# Fitting a nanobody to a tyrosine-protein phosphatase

The nanobody in this study covers a patch of helices and loops on a tyrosine-protein phosphatase from Amycolatopsis. Exposed leucine, phenylalanine, isoleucine and methionine side chains share this surface with several glutamates and arginines. All structures and binding effects described here come from computation, not measurement.

Target sequence: MDRSRWVDWEGFFNARDLGGLPTRDGRVTRFGAFFRSAQPGFVTEAGWAAARAAGLRTVVDLRNAEEIREEAPPREITRLEIPLDDQEDAEFWRHIKENGLDGSPLYYRPFLARKANRCAALITALARAEPGVLFHCGAGRDRAGLTTLLVLSLAGVPAETIAEDYELSTRALVPLFARLGEPDQGPMIAVMLARHGTTARAAILATLGEFDARALLLEAGVEEADLDSIRDRLVA

Starting nanobody: QLQLVESGGGLVQAGGSMRLSCAASGTGKIYSMGWHRQAPGKQRELVAKIYDDGTKYDDSVKGRFTISRDNTKNTVYLQMNSLKVEDTAVYYCAATVGQFSWSIYWGQGTQVTVSS

This is the structural model for those sequences.
């Protein structure tokens, strides 16, 4: 491998570049356009300096406001708050939890069906942010995984590659859980997926099987120019 | 939506004791609560964590610190004994809500200063 997608910015967890991925039309996604990670609460001054040196300009925080307790990034890095979950829709999230759909891609299809407006706001913000954009949530797995699914779909990355990227989070989260004193969630998530007769990979593939990210986002109100900007930053 | 409020910090002499409290309010089932600390110029580090079925301690505090929980008040406590100057830090309460739809919440922090 010529260039690693993993970043070595101190204190970033589950952190990687969306570059170096094949597209259906034979291109490769560009490094430095979009990054994903877990919450930046452990990022050091050196970590921010390394990220800035690598071209990071904008951090998009997908978390609800009450999850945020760390200091803002350095002044040279713009921070945008774009809460994704729509947590006030208690009925939706109770349904997701009661049916064991949380913590894995199993909630993505119902979320995309019901929360396309939130996805539209997010994609519009990503398109208009100063390039060199990192998006994150708490773990960088679920909300960031859905964001990655949308962004890579717009770039023409194949469903198999998107699923492989999602799968990276299972191992990459072990150090974050250790740092937080939390048990690793991987085994129990695998049990819940098995109860649904599936895997994380299969759930991603099922989500993408009849999925047209561009059509979904246009219907939800994203401008064509903004969708083109996302694609062009990754594959132009 | 969860809020965490720490109390009990302050100044103490080395060898002394102090008890921190963290009360949680809001919605959602809390699966774990704990304490992290951040000394000047250092990264925030785990101190102690309590789960429904156990506890975990950083090696530097084992035998000196005890974490406990009052589930009727959604409150976690950190009893800190035999305090050392190295224990000086801002102590942050943290709580995990939801088993799989992982959300972690932090308090604002409380200063603990250990003088020699």
């Amino acid at each position: 491998m010529d260039r690693s997608r993993w970043v070595d910015w101190e204190g970033f967890f589950n952190a990687r570049d969306l570059g170096g991925l094949p597209t259906r039309d034979g291109r490769v996604t560009r490094f430095g356009a979009f990054f994903r990670s877990a919450q930046p609460g452990f990022v050091t001054e050196a970590g921010w300096a390394a990220a800035r040196a690598a071209g990071l300009r904008t951090v998009v925080d997908l978390r609800n406001a009450e999850e945020i307790r760390e200091e803002a990034p350095p002044r040279e890095i713009t921070r945008l708050e774009i809460p994704l979950d729509d947590q006030e829709d208690a009925e939706f999230w109770r349904h997701i939890k009661e049916n064991g759909l949380d913590g894995s891609p199993l909630y993505y299809r119902p979320f995309l069906a019901r929360k396309a407006n939130r996805c539209a706001a997010l994609i519009t913000a990503l398109a208009r942010a100063e390039p060199g954009v990192l998006f994150h949530c708490g773990a960088g797995r679920d909300r960031a995984g859905l964001t990655t699914l949308l962004v890579l779909s717009l770039a023409g990355v194949p469903a198999e590659t998107i699923a492989e990227d999602y799968e990276l989070s299972t191992r990459a989260l072990v150090p974050l859980f250790a740092r937080l004193g939390e048990p690793d969630q991987g085994p129990m998530i695998a049990v819940m997926l098995a109860r649904h007769g599936t895997t994380a990979r299969a759930a991603i593939l099922a989500t993408l099987g009849e999925f047209d990210a561009r059509a979904l986002l246009l219907e939800a109100g994203v401008e064509e120019a903004d969708l083109d900007s996302i694609r062009d930053r990754l594959v132009a | 939506q969860l809020q965490l409020v720490e109390s009990g910090g302050g100044l103490v002499q080395a060898g002394g004791s102090m008890r921190l409290s963290c009360a949680a309010s809001g919605t959602g089932k809390i699966y774990s609560m704990g304490w992290h600390r951040q000394a000047p110029g250092k990264q925030r580090e785990l101190v102690a964590k309590i789960y429904d079925d156990g506890t975990k301690y950083d090696d530097s505090v084992k035998g000196r610190f005890t974490i406990s929980r009052d589930n009727t008040k959604n409150t976690v406590y950190l009893q800190m004994n035999s305090l050392k100057v190295e224990d000086t830090a801002v102590y942050y309460c943290a709580a995990t809500v939801g088993q799989f739809s992982w959300s972690i919440y932090w308090g604002q922090g409380t200063q603990v200063t250990v003088s020699s």

Residues are numbered sequentially along each chain, not by an antibody scheme. Each variant is built from and compared with the working design, the best so far.

## Variant 1: I104K

I104K is a predicted loss for binding. In the binder's third complementarity-determining region (CDR3), Ile104 rests against target Leu180. With lysine, no reliable pose emerges, plausibly because a charged side chain is a poor partner for leucine. Isoleucine stays.

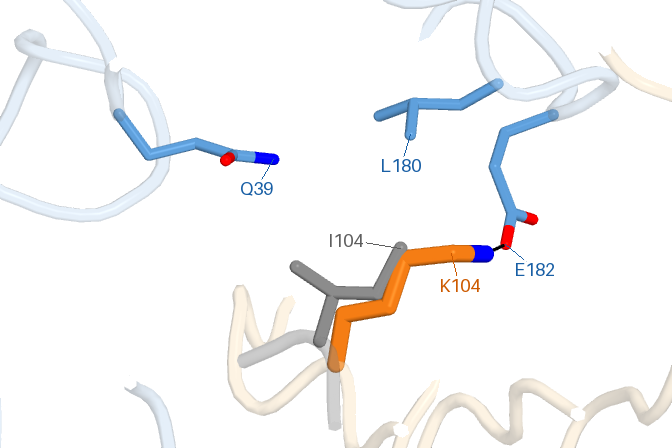
I104K near target Leu180 and Glu182, with the old side chain gray, the new one orange and target residues blue. Throughout, dashed lines are the polar contacts of just the one model drawn; the description keeps to bonds found in a majority of the models.

## Variant 2: K49H

The binder with K49H roughly matches the working design in predicted binding. Its CDR2 Lys49 forms a salt bridge with target Glu182 and a hydrogen bond to the backbone of target Leu180. Histidine gives up both but stays against target Gly181 and hydrogen-bonds to Glu182, which may compensate. Lysine is retained.

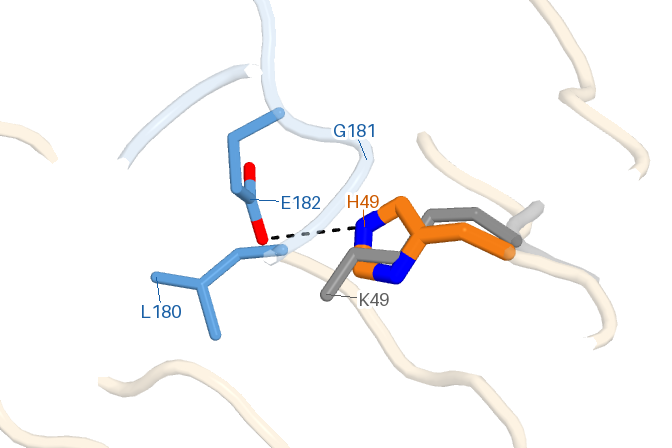
K49H beside target Leu180, Gly181 and Glu182.

## Variant 3: Y105N

The prediction for Y105N is worse binding. Tyr105 in CDR3 lies against target Glu66 and Glu67, and the asparagine variant cannot be placed with confidence. The broad ring may help seat the loop as it currently stands, and the mutation is set aside.

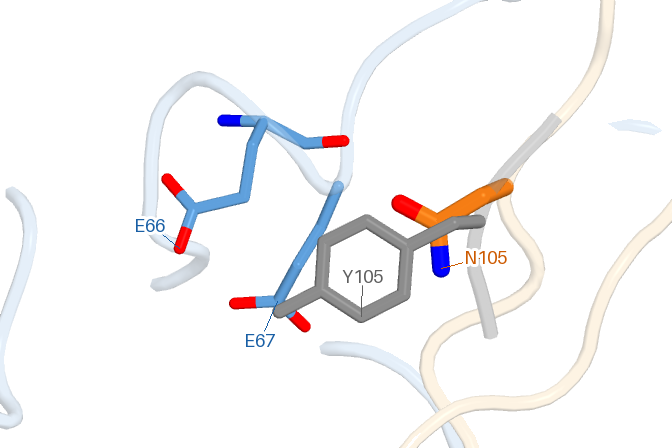
Y105N beside target Glu66 and Glu67.

## Variant 4: S32D

The S32D variant's computed affinity is lower than the working design's. Ser32 in CDR1 hydrogen-bonds to target Glu182. The variant has no dependable pose, but aspartate would bring one negative charge toward another, so repulsion is a reasonable explanation. Serine stays.

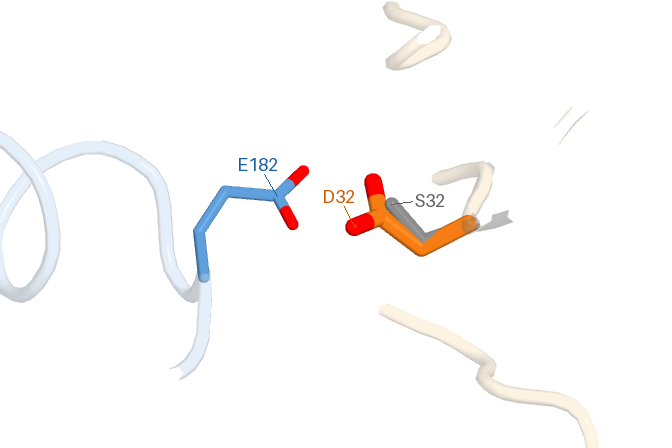
S32D laid onto the earlier design's pose, beside target Glu182.

## Variant 5: S32A and T96A

Together, S32A and T96A are an expected loss for binding. Binder Ser32 and CDR3 Thr96 both hydrogen-bond to target Glu182, which alanine side chains cannot do. No convincing pose results, and neither mutation can be blamed alone. Both are discarded.

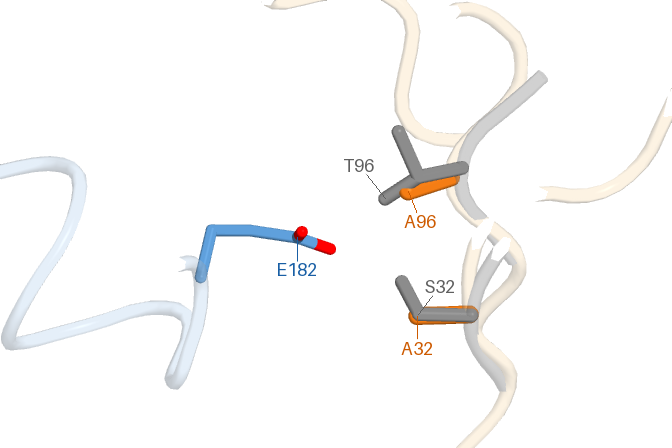
S32A and T96A laid onto the earlier design's pose, beside target Glu182.

## Variant 6: W102F and S103Q

The binder with W102F and S103Q is predicted to outbind the working design. In CDR3, Trp102 contacts target Phe177, Leu180 and Gln185. Phenylalanine keeps the first two and reaches target Gly138, Ala139 and Leu176, suggesting that the smaller ring settles better into this largely nonpolar site. Binder Gln103 lies against target Glu67, which the shorter serine only grazed. Either mutation could drive the gain, and both are carried forward.

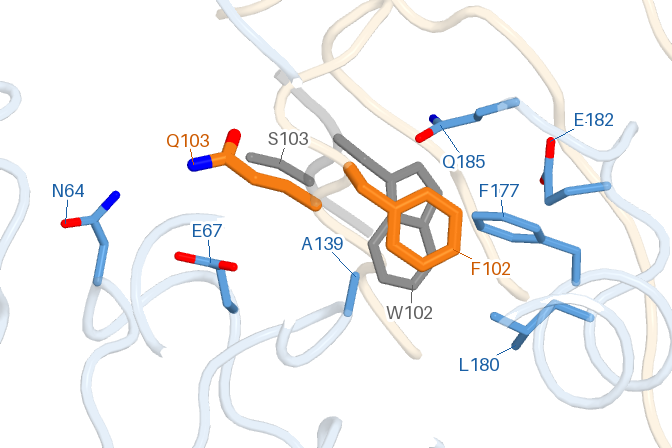
W102F and S103Q among target residues including Glu67, Ala139, Phe177 and Leu180.

## Variant 7: F102M

For F102M, the model points to worse binding. Binder Phe102 fits against the target site around Ala139, Phe177 and Leu180, whereas methionine leaves the pose uncertain. Since methionine is also hydrophobic, the site may prefer the shape and rigidity of a ring. Phenylalanine stays.

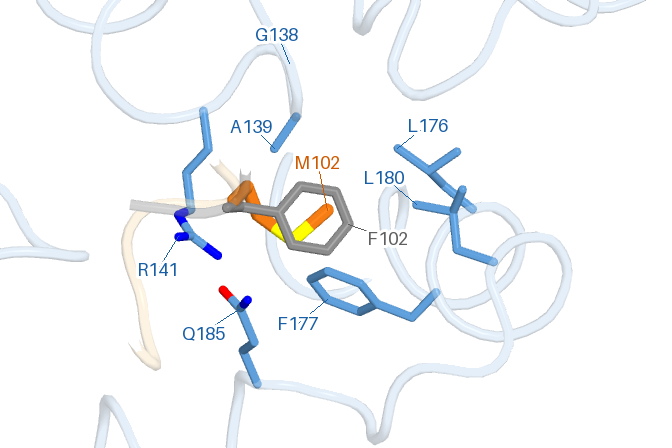
F102M among target residues including Gly138, Ala139, Leu176, Phe177 and Leu180.

## Variant 8: F100P

The F100P variant's modelled affinity is higher than the working design's. At this CDR3 position, both residues contact target Met188, Ile189 and Met192 and make a backbone hydrogen bond to target Arg141. Proline trades contact with target Asp102 for Gly103 and adds a backbone hydrogen bond to target Gln185.

Elsewhere, binder Ser101 meets target Asp102 and framework Arg44 bonds to the backbone of target Arg69, while some packing against target Gly181 and Pro183 disappears. Proline restricts backbone rotation and may hold the loop in a suitable shape. It joins the working design.

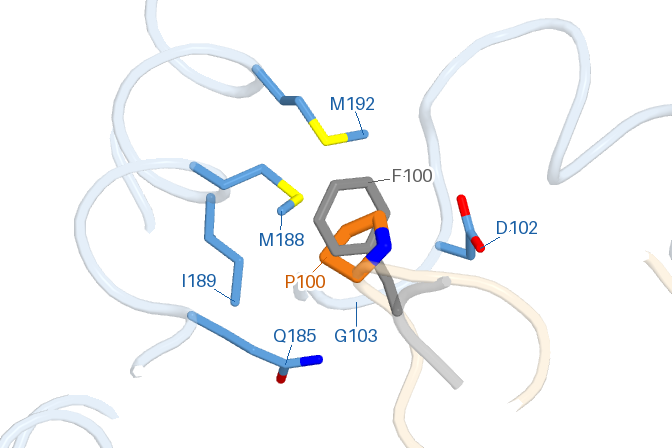
F100P among target Asp102, Gly103, Gln185, Met188, Ile189 and Met192.

## Variant 9: Y105N

In this working design, Y105N is a predicted gain for binding. Asparagine keeps tyrosine's contact with target Glu66 but releases Glu67. Binder Lys49, Phe102 and Ile104 gain contacts with target Gly181, Gly138 and Glu182, respectively, while binder Ser32 and Gln103 lose hydrogen bonds.

The same mutation fared worse in variant 3, before binder positions 100, 102 and 103 changed. The remodelled loop may sit in a way that no longer benefits from the ring. Asn105 is carried forward.

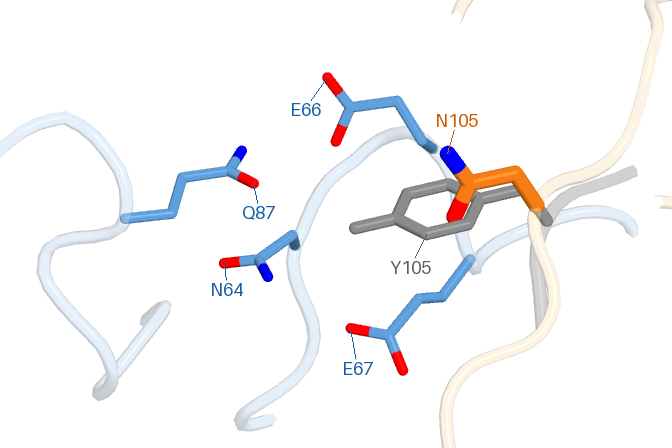
Y105N near target Asn64, Glu66, Glu67 and Gln87.

## Variant 10: Q99F and I104L

The binder with Q99F and I104L falls far short of the working design in predicted binding. In CDR3, Phe99 keeps contact with target Met188 and adds Gln185, but lacks glutamine's backbone hydrogen bond to target Lys97. Binder Leu104 retains target Leu180 and leaves Glu182. Binder Pro100 also loses target Met192, and binder Ser101 its hydrogen bond to target Asp102. The loop may be displaced, although this pair cannot show which mutation is responsible. The variant is dropped.

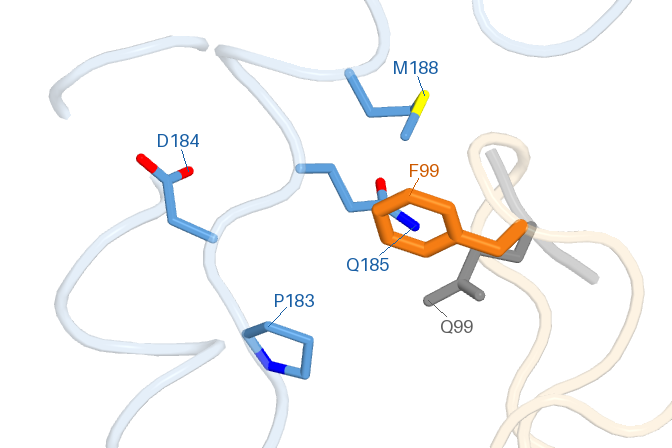
Q99F near target Pro183, Asp184, Gln185 and Met188.

## Variant 11: G98Y

The expectation for G98Y is worse binding. Gly98 in CDR3 only brushes target Gln185, while tyrosine hydrogen-bonds to it and reaches target Met188. However, binder Gln99 loses Met188, and binder Pro100 shifts from target Asp102 and Gly103 to Asp85 and Trp93. The new contacts seem to come at the cost of moving the neighbours, and glycine stays.

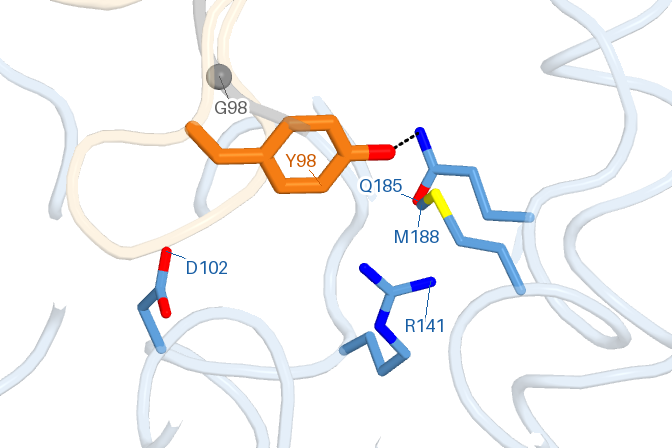
G98Y near target Asp102, Arg141, Gln185 and Met188.

## Variant 12: S101G and I104L

With S101G and I104L, computed affinity is higher than the working design's. Binder Ser101 hydrogen-bonds to target Asp102, which glycine hardly reaches. Binder Leu104 again keeps target Leu180 and releases Glu182, and binder Phe102 loses target Gln185. These losses do not explain the gain, though glycine may ease a strained turn. Both mutations are kept. Leu104 is evidently acceptable here, which casts suspicion on Q99F in variant 10.

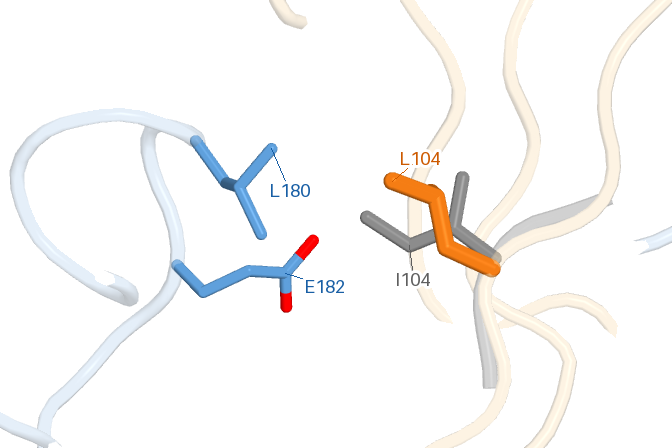
I104L beside target Leu180 and Glu182.

## Variant 13: P100N

P100N is a large predicted loss for binding. Binder Pro100 nestles against target Met188, Ile189 and Met192, with backbone hydrogen bonds to target Arg141 and Gln185. Asparagine loses all of these and merely skims the surface. Polar and more flexible, it probably supplies neither the packing nor the loop shape. Proline stays.

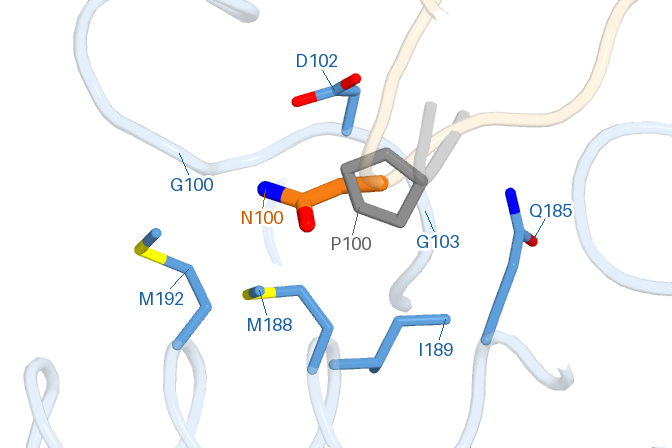
P100N among target residues including Gln185, Met188, Ile189 and Met192.

## Variant 14: Q99G

The binder with Q99G is expected to underperform the working design. Glycine gains a backbone hydrogen bond to target Asp102 but gives up glutamine's contact with target Met188. Binder Lys49 and Thr96 also lose packing against target Gly181 and Glu182, respectively. The glutamine side chain may help position the loop, and it is retained.

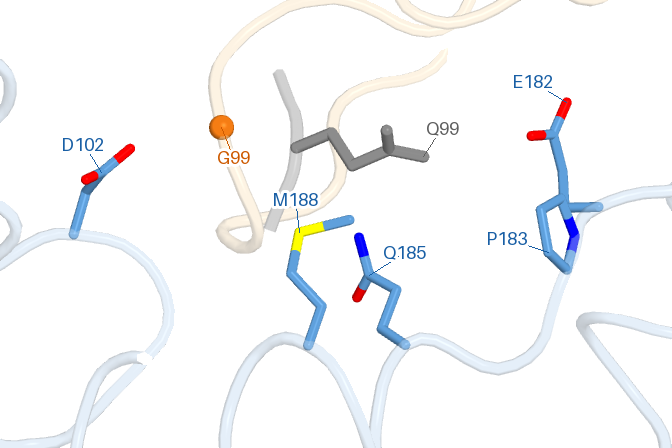
Q99G near target Asp102, Glu182, Gln185 and Met188.

## The resulting design

The best design is variant 12, which carries F100P, S101G, W102F, S103Q, I104L and Y105N, all in CDR3. It is predicted to bind far better than the starting nanobody, and its interface is modelled with confidence.

Final sequence: QLQLVESGGGLVQAGGSMRLSCAASGTGKIYSMGWHRQAPGKQRELVAKIYDDGTKYDDSVKGRFTISRDNTKNTVYLQMNSLKVEDTAVYYCAATVGQPGFQLNWGQGTQVTVSS

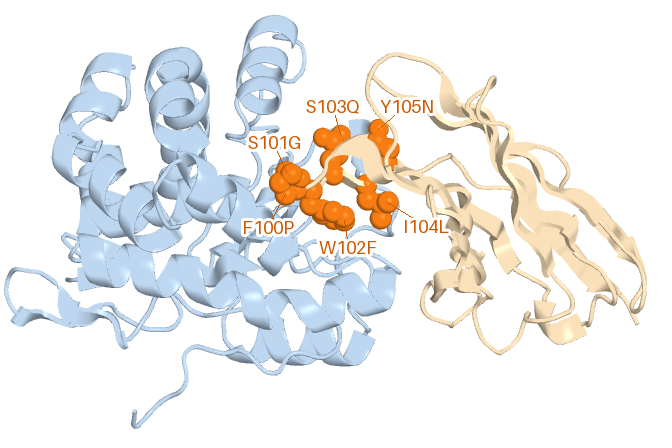
The whole final complex, with the target pale blue, the binder pale orange and side chains that differ from the start as orange spheres.

## What this target wants from a binder

The predictions favor a compact, nonpolar core in CDR3: proline at 100 against target Met188, Ile189 and Met192, phenylalanine at 102 against target Ala139, Phe177 and Leu180, and leucine or isoleucine at 104 beside that same Leu180. Around this core they favor binder Gly98 and Gln99. Binder Gly101 and Gln103 also fit, though neither was tested alone, and Asn105 is favored only in the remodelled loop.

At target Glu182, the predictions favor hydrogen-bond donors, supplied by binder Thr96 and by lysine or histidine at 49. The bond from binder Ser32 appears dispensable, since the final design lacks it. Framework residues, including Gln43, Arg44 and Trp106, extend the modelled interface over target Phe42, Glu66, Arg69 and Arg179, but were never varied.

The changes to avoid in the binder, according to the predictions, are aspartate at 32, loss of both hydroxyls at 32 and 96, tyrosine at 98, glycine and probably phenylalanine at 99, asparagine at 100, methionine at 102 and lysine at 104.